# Tuning an antibody Fv against a bacterial type III restriction enzyme

Target: MDGFEQRVIALIANLDNVKFWHRNLERGKGFYINGFINHYPDFIVVLNTGHILLIETKGDHLDGSDSEKKILLGQTWANKAGDKYRYYMVFDQKHVDNAYTLPDLLNQIKQFSV

Starting Fv, each chain numbered sequentially: VH: EVQLVESGGGLVQPGGSLRLSCAASGFTFSDRFMSWVRQAPGKGLEWVSVIDSDGDSYYADSVKGRFTISRHNSKNTLYLQMNSLRAEDTAVYYCARGVLSFSVWGQGTTVTVSS VL: DIVMTQSPSFLSASVGDRVTITCRASQGINNKLAWYQQKPGKAPKLLIYAANTLQSGVPSRFSGSGSGTEFTLTISSLQPEDFATYYCQQNYDFPGLTFGQGTKLEIK

Structure prediction before any mutation:
């Protein structure tokens, strides 16, 4: 787990409305989204409201060509999975279309009502 | 510094064809989904088409079978081939970066379909 | 298609006013809503995505709220440069993206 991933989950874990979280494993028992690519989000976060958040963390240096595809795939899956599911991609400081900076993601998560 | 510049609009008769171009600069064009969004005179916005980084394309029902979106990545250029044009295709056509929301827009090119 | 209905269609307000614009979706769209500003003869400008997340470079007097079917755009203290037409847009349904019909905000 790199420093950015650790910072993301540390801040999310401190939110009042987070019930628990788990690191998603790519091998064996890991959850993945299949389509025209297989996508393993980094974290699974369960809120007190029962919402299940799939979180993909990206370093600001990441390959830009796969980010939009992953966002579209993750969002499409979450919409079909049900109203309790959400997909988020988060960057440290880089503003990427349809993704979140870390502060913006924290604000999004806080908006889920009690 | 990010720019999108459309060209190729004009006056065309119903049933005619027109090809729009969009020149992109200031970002890695080949990495991004690119869209066309149009606006009829005095009307709201309508999404038309999107092409992904690999060249896979999607269309609004109103243009399927008549319009073809394409891209030339080494030229940083997006295209819209419009065939079998109808009066209701009259609009300003915007080139836009993105697929779900559109953070960068060109200034538009006007297409008028009239006898 | 998911129909996006804005209200009001037309709004007259003074500089300094707090204004709100409403957007209603014909079905639940979670937070998959964006707001755009468009001035005459210009391209739209993205203001807000994901219902309440401010686009980089957009003044903090703009804010968004809502989820499900009802959404609002709020301008806390109207400035002269804010007189424009505003559009909401859902991106819940792909490739079926749709925009609201627009709300024109004019100087009183």
């Amino acid at each position: 787990m790199d420093g950015f991933e650790q910072r993301v989950i540390a801040l999310i874990a401190n939110l009042d409305n987070v019930k628990f979280w788990h690191r998603n494993l790519e091998r064996g028992k890991g959850f993945y989204i299949n389509g025209f690519i297989n996508h393993y989000p980094d974290f699974i976060v369960v809120l007190n409201t029962g919402h299940i958040l799939l979180i993909e963390t990206k370093g600001d240096h990441l390959d830009g060509s796969d980010s939009e595809k992953k966002i579209l795939l993750g969002q499409t899956w979450a919409n079909k999975a049900g109203d309790k599911y959400r997909y988020y991609m988060v960057f440290d400081q880089k503003h990427v279309d349809n993704a979140y900076t870390l502060p913006d993601l924290l604000n999004q998560i806080k908006q889920f009502s009690v | 510094e990010v720019q999108l510049v459309e060209s190729g609009g004009g006056l065309v008769q119903p049933g005619g064809s027109l090809r729009l171009s969009c020149a992109a600069s200031g970002f890695t064009f080949s990495d991004r989904f690119m869209s066309w969004v149009r606006q009829a005179p005095g009307k709201g916005l309508e999404w038309v088409s999107v092409i992904d980084s690999d060249g896979d394309s999607y269309y609004a029902d109103s243009v399927k079978g008549r319009f073809t979106i394409s891209r030339h990545n080494s030229k940083n250029t997006l295209y819209l081939q419009m065939n079998s044009l109808r009066a209701e295709d009259t609009a300003v056509y915007y080139c836009a970066r993105g697929v779900l929301s559109f953070s960068v827009w060109g200034q538009g090119t006007t297409v008028t379909v009239s006898s | 298609d998911i129909v996006m209905t804005q209200s009001p269609s037309f709004l007259s307000a003074s500089v300094g006013d707090r204004v709100t614009i409403t957007c209603r979706a014909s079905q639940g769209i979670n937070n998959k809503l964006a707001w755009y500003q468009q001035k005459p003869g210009k391209a739209p400008k993205l203001l807000i995505y994901a219902a309440n997340t401010l686009q980089s470079g957009v003044p903090s007097r703009f804010s968004g709220s809502g989820s499900g079917t009802e959404f609002t755009l709020t301008i806390s203290s109207l400035q002269p440069e804010d007189f424009a037409t505003y559009y909401c847009q859902q991106n819940y349904d792909f490739p079926g993206l749709t925009f609201g019909q627009g709300t024109k905000l004019e100087i009183k």

All structures and outcomes here come from computational prediction and may not reflect real binding.

## Heavy R97P and light S56G

Q: Heavy Arg97 forms a salt bridge with target Asp97, and light Ser56 touches target His95. Would these changes be expected to mature affinity?

A: No, predicted affinity stays flat. The bridge disappears and Gly56 only grazes His95, so neither contact seems essential. The starting design remains the reference.

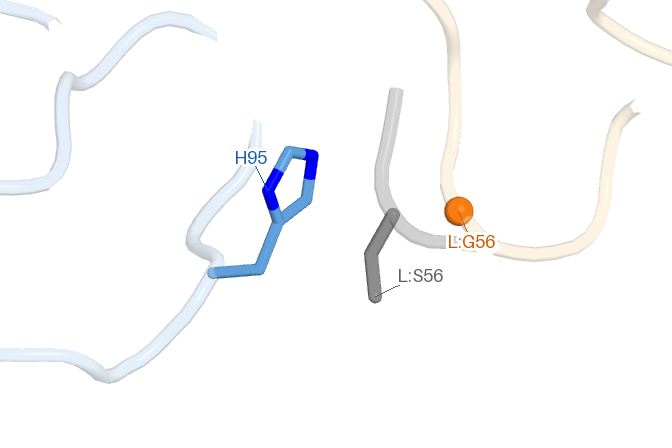
Light S56G beside target His95, with old side chains gray, new ones orange and target residues blue. Throughout, dashed lines are the polar contacts of just the one model drawn; the text counts only contacts that most of the models share.

## Light N30K and N91S

Q: Light Asn30 rests against target Arg86, and light Asn91's backbone hydrogen-bonds to target Gln75. How does this variant compare with the reference?

A: It is predicted to outperform the reference and takes its place. Ser91 keeps the backbone bond, while Lys30 hydrogen-bonds to the target backbone at Ala78, Gly82 and Tyr85. Backbone carbonyls suit lysine's amine, perhaps outweighing repulsion from Arg86.

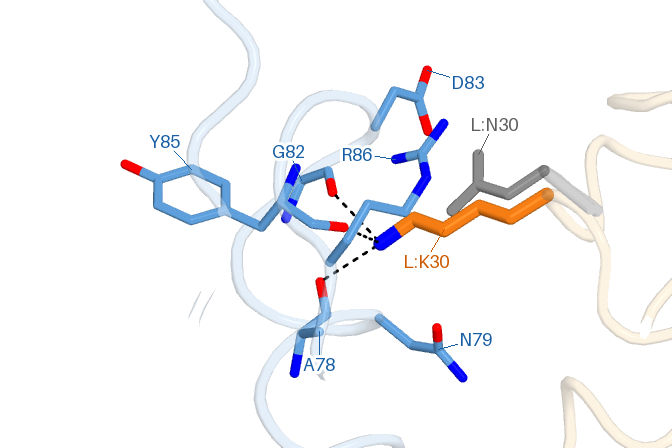
Light N30K with target Ala78, Gly82, Tyr85 and Arg86.

## Heavy D31N and S103D

Q: Heavy Asp31 touches target Ser65, and heavy Ser103 hydrogen-bonds to target Asp97. How do these changes affect the binder?

A: It probably underperforms the reference. Asn31 gains a hydrogen bond to target Asp63, but Asp103 likely repels Asp97, and light Tyr49 loses its bond to target Ala99.

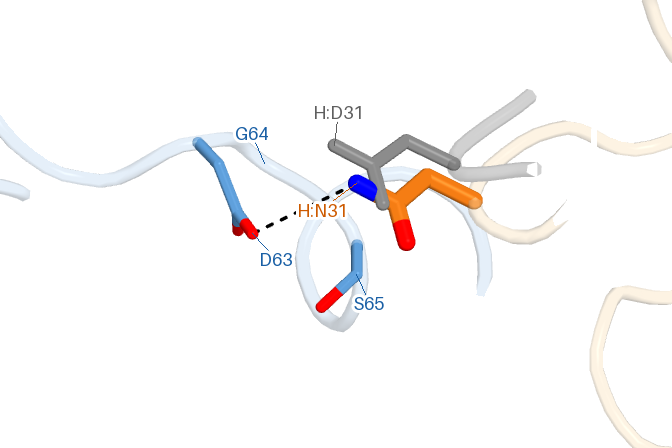
Heavy D31N near target Asp63 and Ser65.

## Heavy F33N and D54E

Q: Heavy Phe33 nestles against target Glu68, Lys69 and Leu72, while heavy Asp54 pairs with that lysine. Are these changes an improvement or a liability?

A: They are a major predicted liability. The variant cannot be placed reliably on the target, so its contacts are unknown. Losing the ring's broad nonpolar surface is one plausible cause.

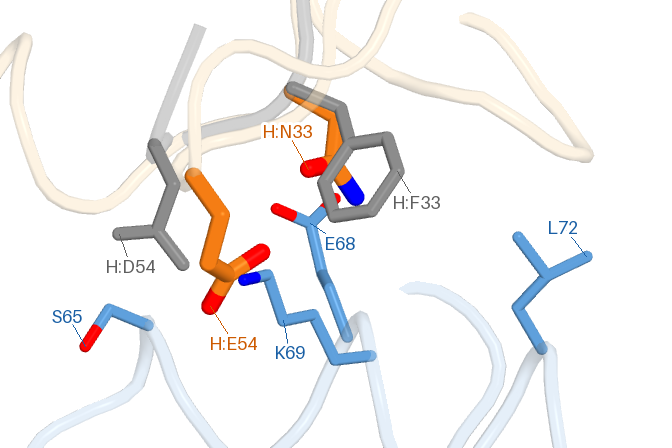
Heavy F33N and D54E overlaid on the reference pose, near target Glu68, Lys69 and Leu72.

## Heavy S53D and light F94Y

Q: Heavy Ser53 skims target Ser65 and Lys69, and light Phe94 meets target Leu72. Does predicted binding go up, down or stay flat?

A: Down, in the prediction. Asp53 gains a salt bridge to Lys69 and Tyr94 still meets Leu72, so the contacts don't explain the drop.

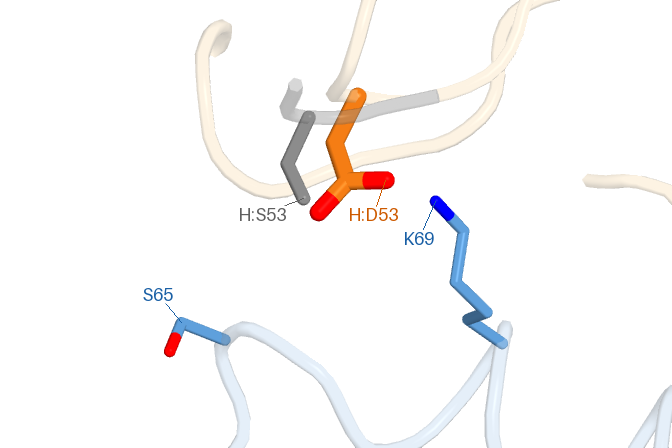
Heavy S53D beside target Ser65 and Lys69.

## Heavy R32M and light L54F

Q: Heavy Arg32 forms salt bridges with target Glu68 and Asp97, while light Leu54 has no stable contact. Would these changes mature predicted affinity?

A: No, predicted affinity erodes sharply. Met32 still touches Glu68 but loses both bridges, and Phe54 only brushes target His95. The lost bridges may contribute, though neither change is tested alone.

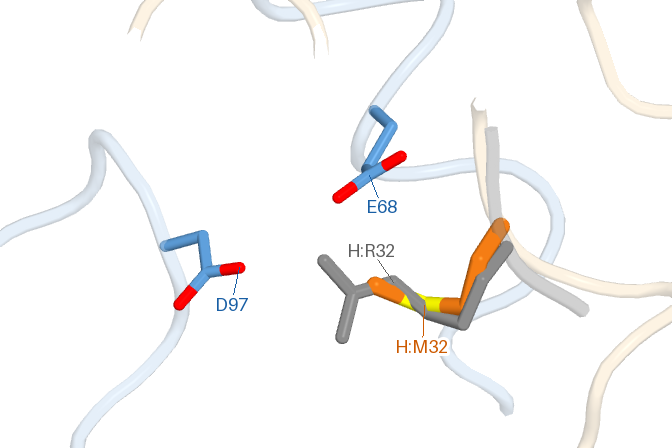
Heavy R32M with target Glu68 and Asp97.

## Heavy D52W and light N52I

Q: Heavy Asp52 pairs with target Lys69, and light Asn52 just reaches target Gln108. How does this variant measure up?

A: It outperforms the reference in the model, and both changes carry forward. Trp52 lies against Lys69, Ile52 meets target Asn107, Gln108 and Gln111, and heavy Val99 gains contact with target Glu68 and Leu72. Even polar side chains have carbon stems, and covering them may explain the gain.

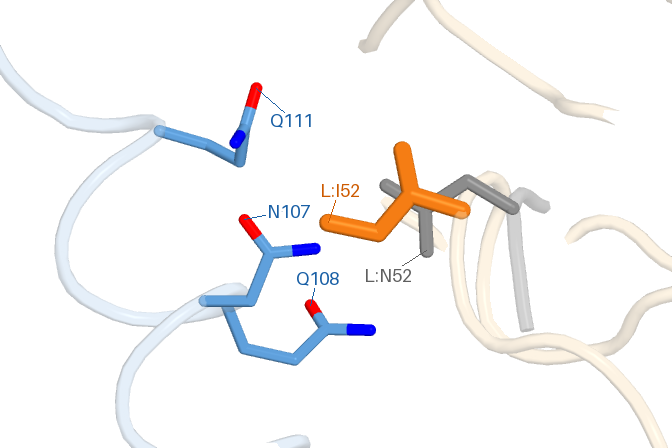
Light N52I against target Asn107, Gln108 and Gln111.

## Heavy R32Y and S103P

Q: Heavy Arg32 bridges target Glu68 and Asp97, and heavy Ser103 hydrogen-bonds to that aspartate. What effect do these changes have?

A: The variant probably matches the reference, which stays. Tyr32 hardly reaches Asp97, while Pro103 rests against it. Arg32's bridges therefore look dispensable here, which cautions against blaming their loss alone for the R32M result.

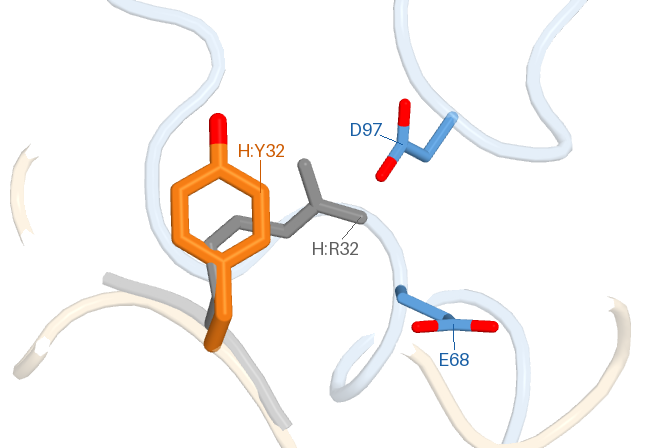
Heavy R32Y near target Glu68 and Asp97.

## Light I52T and S91Q

Q: Light Ile52 covers target Asn107, Gln108 and Gln111, while light Ser91 now lacks a lasting contact. Do these changes help or hurt?

A: They are predicted to hurt. Gln91 hydrogen-bonds to target Asn98, but Thr52 only skims Gln108, and heavy Arg97 loses its salt bridge. Threonine may be too small and polar to replace isoleucine.

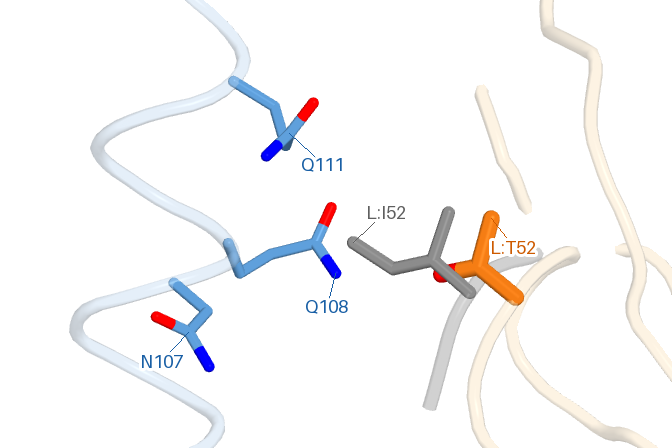
Light I52T beside target Asn107, Gln108 and Gln111.

## Heavy S103R and light I52A

Q: Heavy Ser103 hydrogen-bonds to target Asp97, and light Ile52 sits on the target helix around Gln108. Up, down or flat?

A: Predicted binding goes down. Arg103 forms a salt bridge with Asp97, but heavy Arg97 loses its own, suggesting a mere swap of partners. Ala52 loses hold of the helix, again hinting that size matters there.

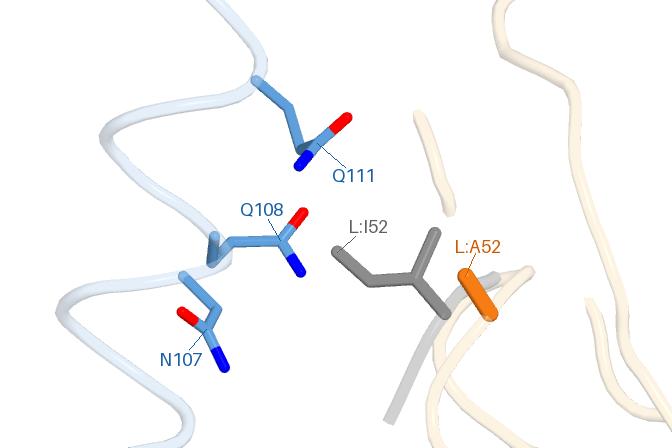
Light I52A near target Asn107, Gln108 and Gln111.

## Heavy D31L and W52R

Q: Heavy Asp31 touches target Ser65, and heavy Trp52 lies along target Lys69. Would these changes be expected to mature affinity?

A: No, modelled affinity erodes. Leu31 shifts to target Gly64, Arg52 only brushes target Phe36 and Lys69, and heavy Val99 loses its contacts. A flexible, positive side chain is probably a poor substitute for a flat ring beside lysine.

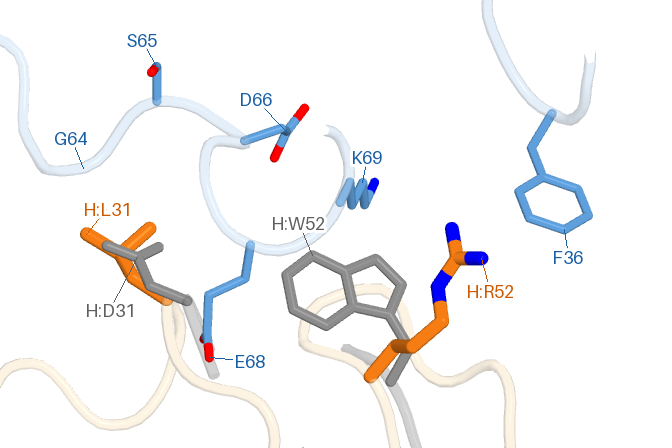
Heavy W52R and D31L near target Phe36, Gly64 and Lys69.

## Light S56T and Y92F

Q: Light Ser56 touches target His95, and light Tyr92 leans on target Asn79, bonding through its backbone. How does this variant compare?

A: Its predicted affinity closely matches the reference, so neither change is kept. Thr56 adds a hydrogen bond to His95, and Phe92 preserves both Asn79 interactions, suggesting the tyrosine hydroxyl contributes little.

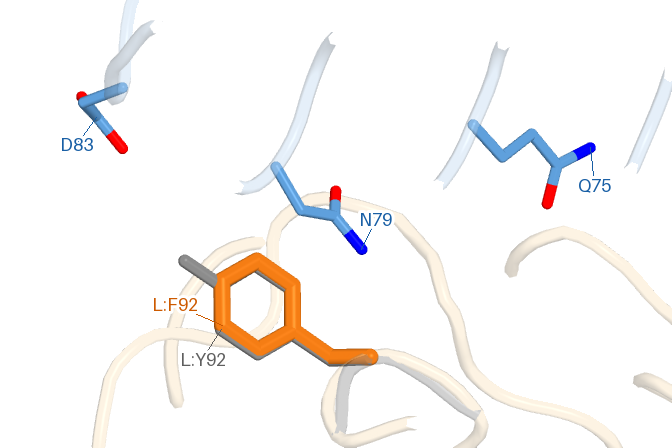
Light Y92F beside target Asn79.

## Heavy F33L and S101D

Q: Heavy Phe33 spans target Glu68, Lys69 and Leu72, and heavy Ser101 hydrogen-bonds to target Asn98. How does the binder fare?

A: It probably underperforms the reference by a wide margin. Leu33 holds only Glu68, and Asp101 loses the hydrogen bond. Being nonpolar may not suffice at position 33, though either change could be responsible.

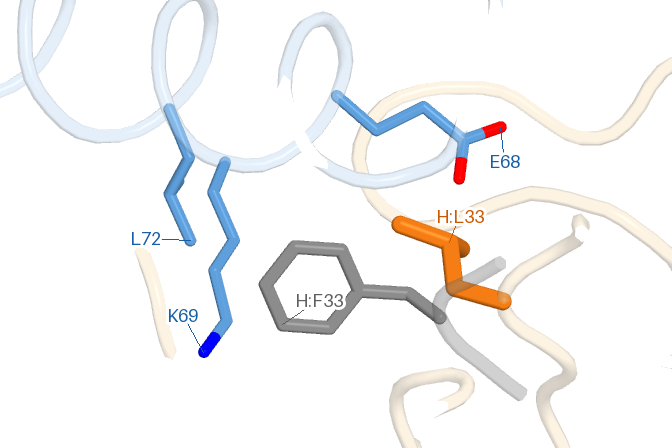
Heavy F33L with target Glu68, Lys69 and Leu72.

## Heavy G98F and light I52P

Q: Heavy Gly98 grazes target Glu68, and light Ile52 contacts target Asn107, Gln108 and Gln111. Are these changes an improvement or a liability?

A: They are a severe predicted liability, leaving no trustworthy binding arrangement. A ring replacing glycine could crowd heavy CDR3, and proline could distort light CDR2.

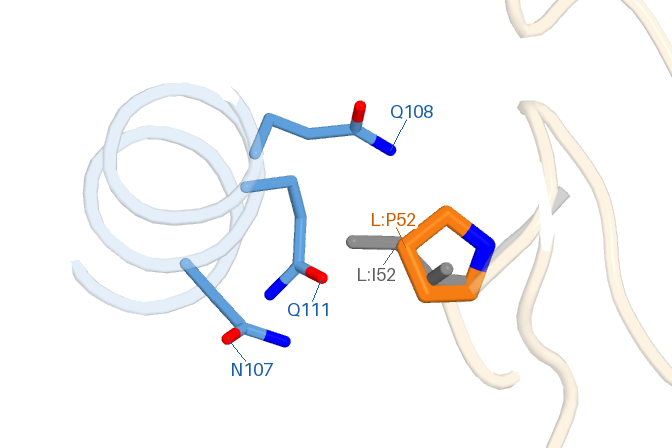
Light I52P overlaid on the reference pose, near target Asn107, Gln108 and Gln111.

## Heavy D31S and V99P

Q: Heavy Asp31 meets target Ser65, and heavy Val99 touches target Glu68 and Leu72. Up, down or flat?

A: Predicted binding is flat, and the reference stays. Ser31 still meets Ser65, while Pro99 keeps only Glu68. Both positions appear to tolerate these compact replacements.

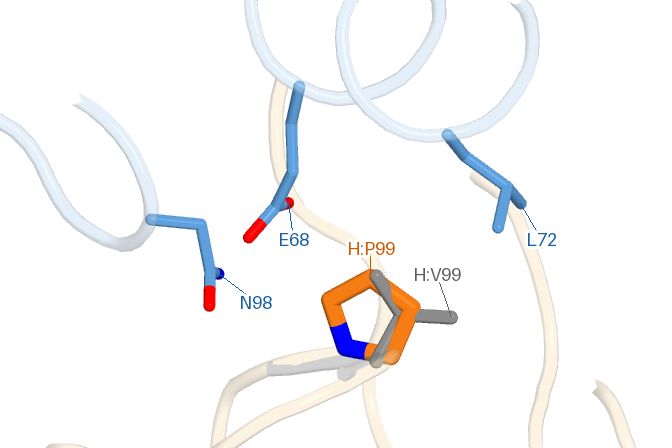
Heavy V99P near target Glu68 and Leu72.

## Light N31R and K32N

Q: Light Asn31 hydrogen-bonds to target Gln108, and light Lys32 to target Gln75. Would these changes mature predicted affinity?

A: Yes, affinity is predicted to mature, making this the new reference. Arg31 keeps the Gln108 bond, adds bonds to the target backbone at Gln108 and Gln111, and rests against target Phe112. Asn32 bonds to both Gln75 and target Asn79. Arginine's reach to the helix-end carbonyls and asparagine's two-way bonding may both help.

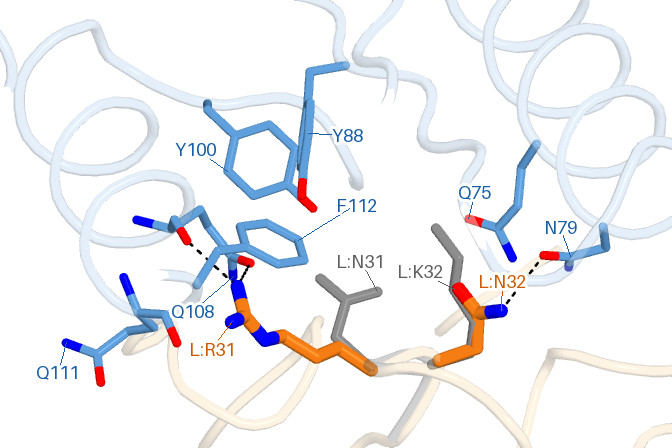
Light N31R and K32N with target Gln75, Asn79, Gln108, Gln111 and Phe112.

## Heavy F33E and light Y49K

Q: Heavy Phe33 covers target Glu68, Lys69 and Leu72. Light Tyr49, a framework residue, touches target Asn98 and Tyr100 and bonds to Ala99's backbone. How does this variant compare?

A: It is predicted to fall far short of the reference. Glu33 sits by the like-charged Glu68, and Lys49 only skims target Ala99 and Gln108. Losing two well-seated rings likely compounds the repulsion.

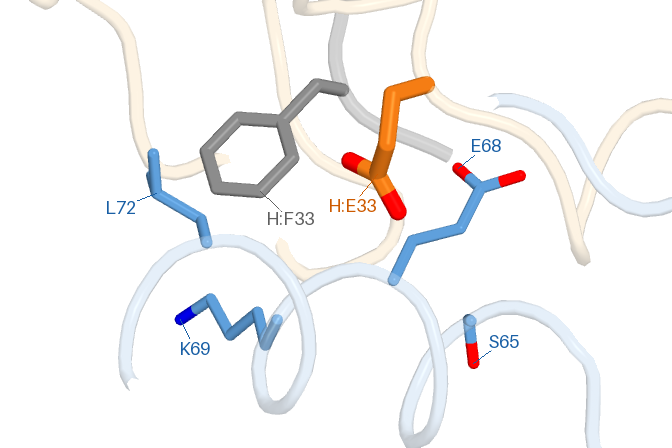
Heavy F33E with target Glu68, Lys69 and Leu72.

## What this target wants

The best design carries heavy D52W and light N30K, N31R, K32N, N52I and N91S. It is predicted to bind far better than the start, with a confidently modelled interface.

Final sequence: VH: EVQLVESGGGLVQPGGSLRLSCAASGFTFSDRFMSWVRQAPGKGLEWVSVIWSDGDSYYADSVKGRFTISRHNSKNTLYLQMNSLRAEDTAVYYCARGVLSFSVWGQGTTVTVSS VL: DIVMTQSPSFLSASVGDRVTITCRASQGIKRNLAWYQQKPGKAPKLLIYAAITLQSGVPSRFSGSGSGTEFTLTISSLQPEDFATYYCQQSYDFPGLTFGQGTKLEIK

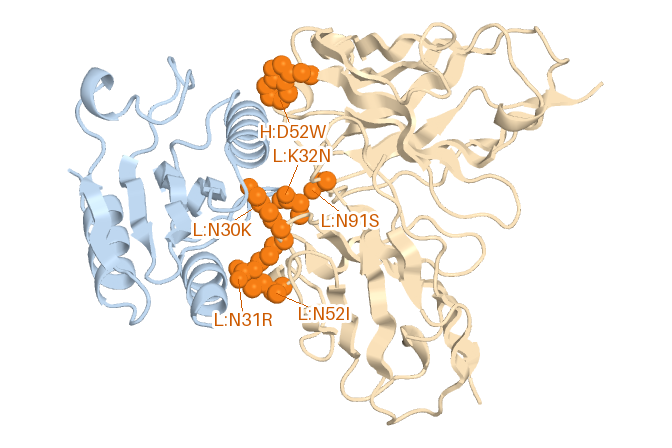
The final complex, target pale blue and binder pale orange, with changed side chains as orange spheres.

Changes always came in pairs, so individual roles are inferred. The predictions favor aromatic rings at heavy 33 and 52 over the target's Glu68 and Lys69, and tyrosine at light 49 beside target Tyr100. They favor long, positive side chains at light 30 and 31 that reach target backbone carbonyls, asparagine at light 32 between target Gln75 and Asn79, and isoleucine at light 52 against target Gln108 and Gln111.

They disfavor variants that replace heavy Phe33, shrink light Ile52, add bulk at heavy Gly98, or put acids beside target Glu68 or Asp97. An extra salt bridge is no guarantee of better predicted binding: close packing and backbone hydrogen bonds look like the better bets.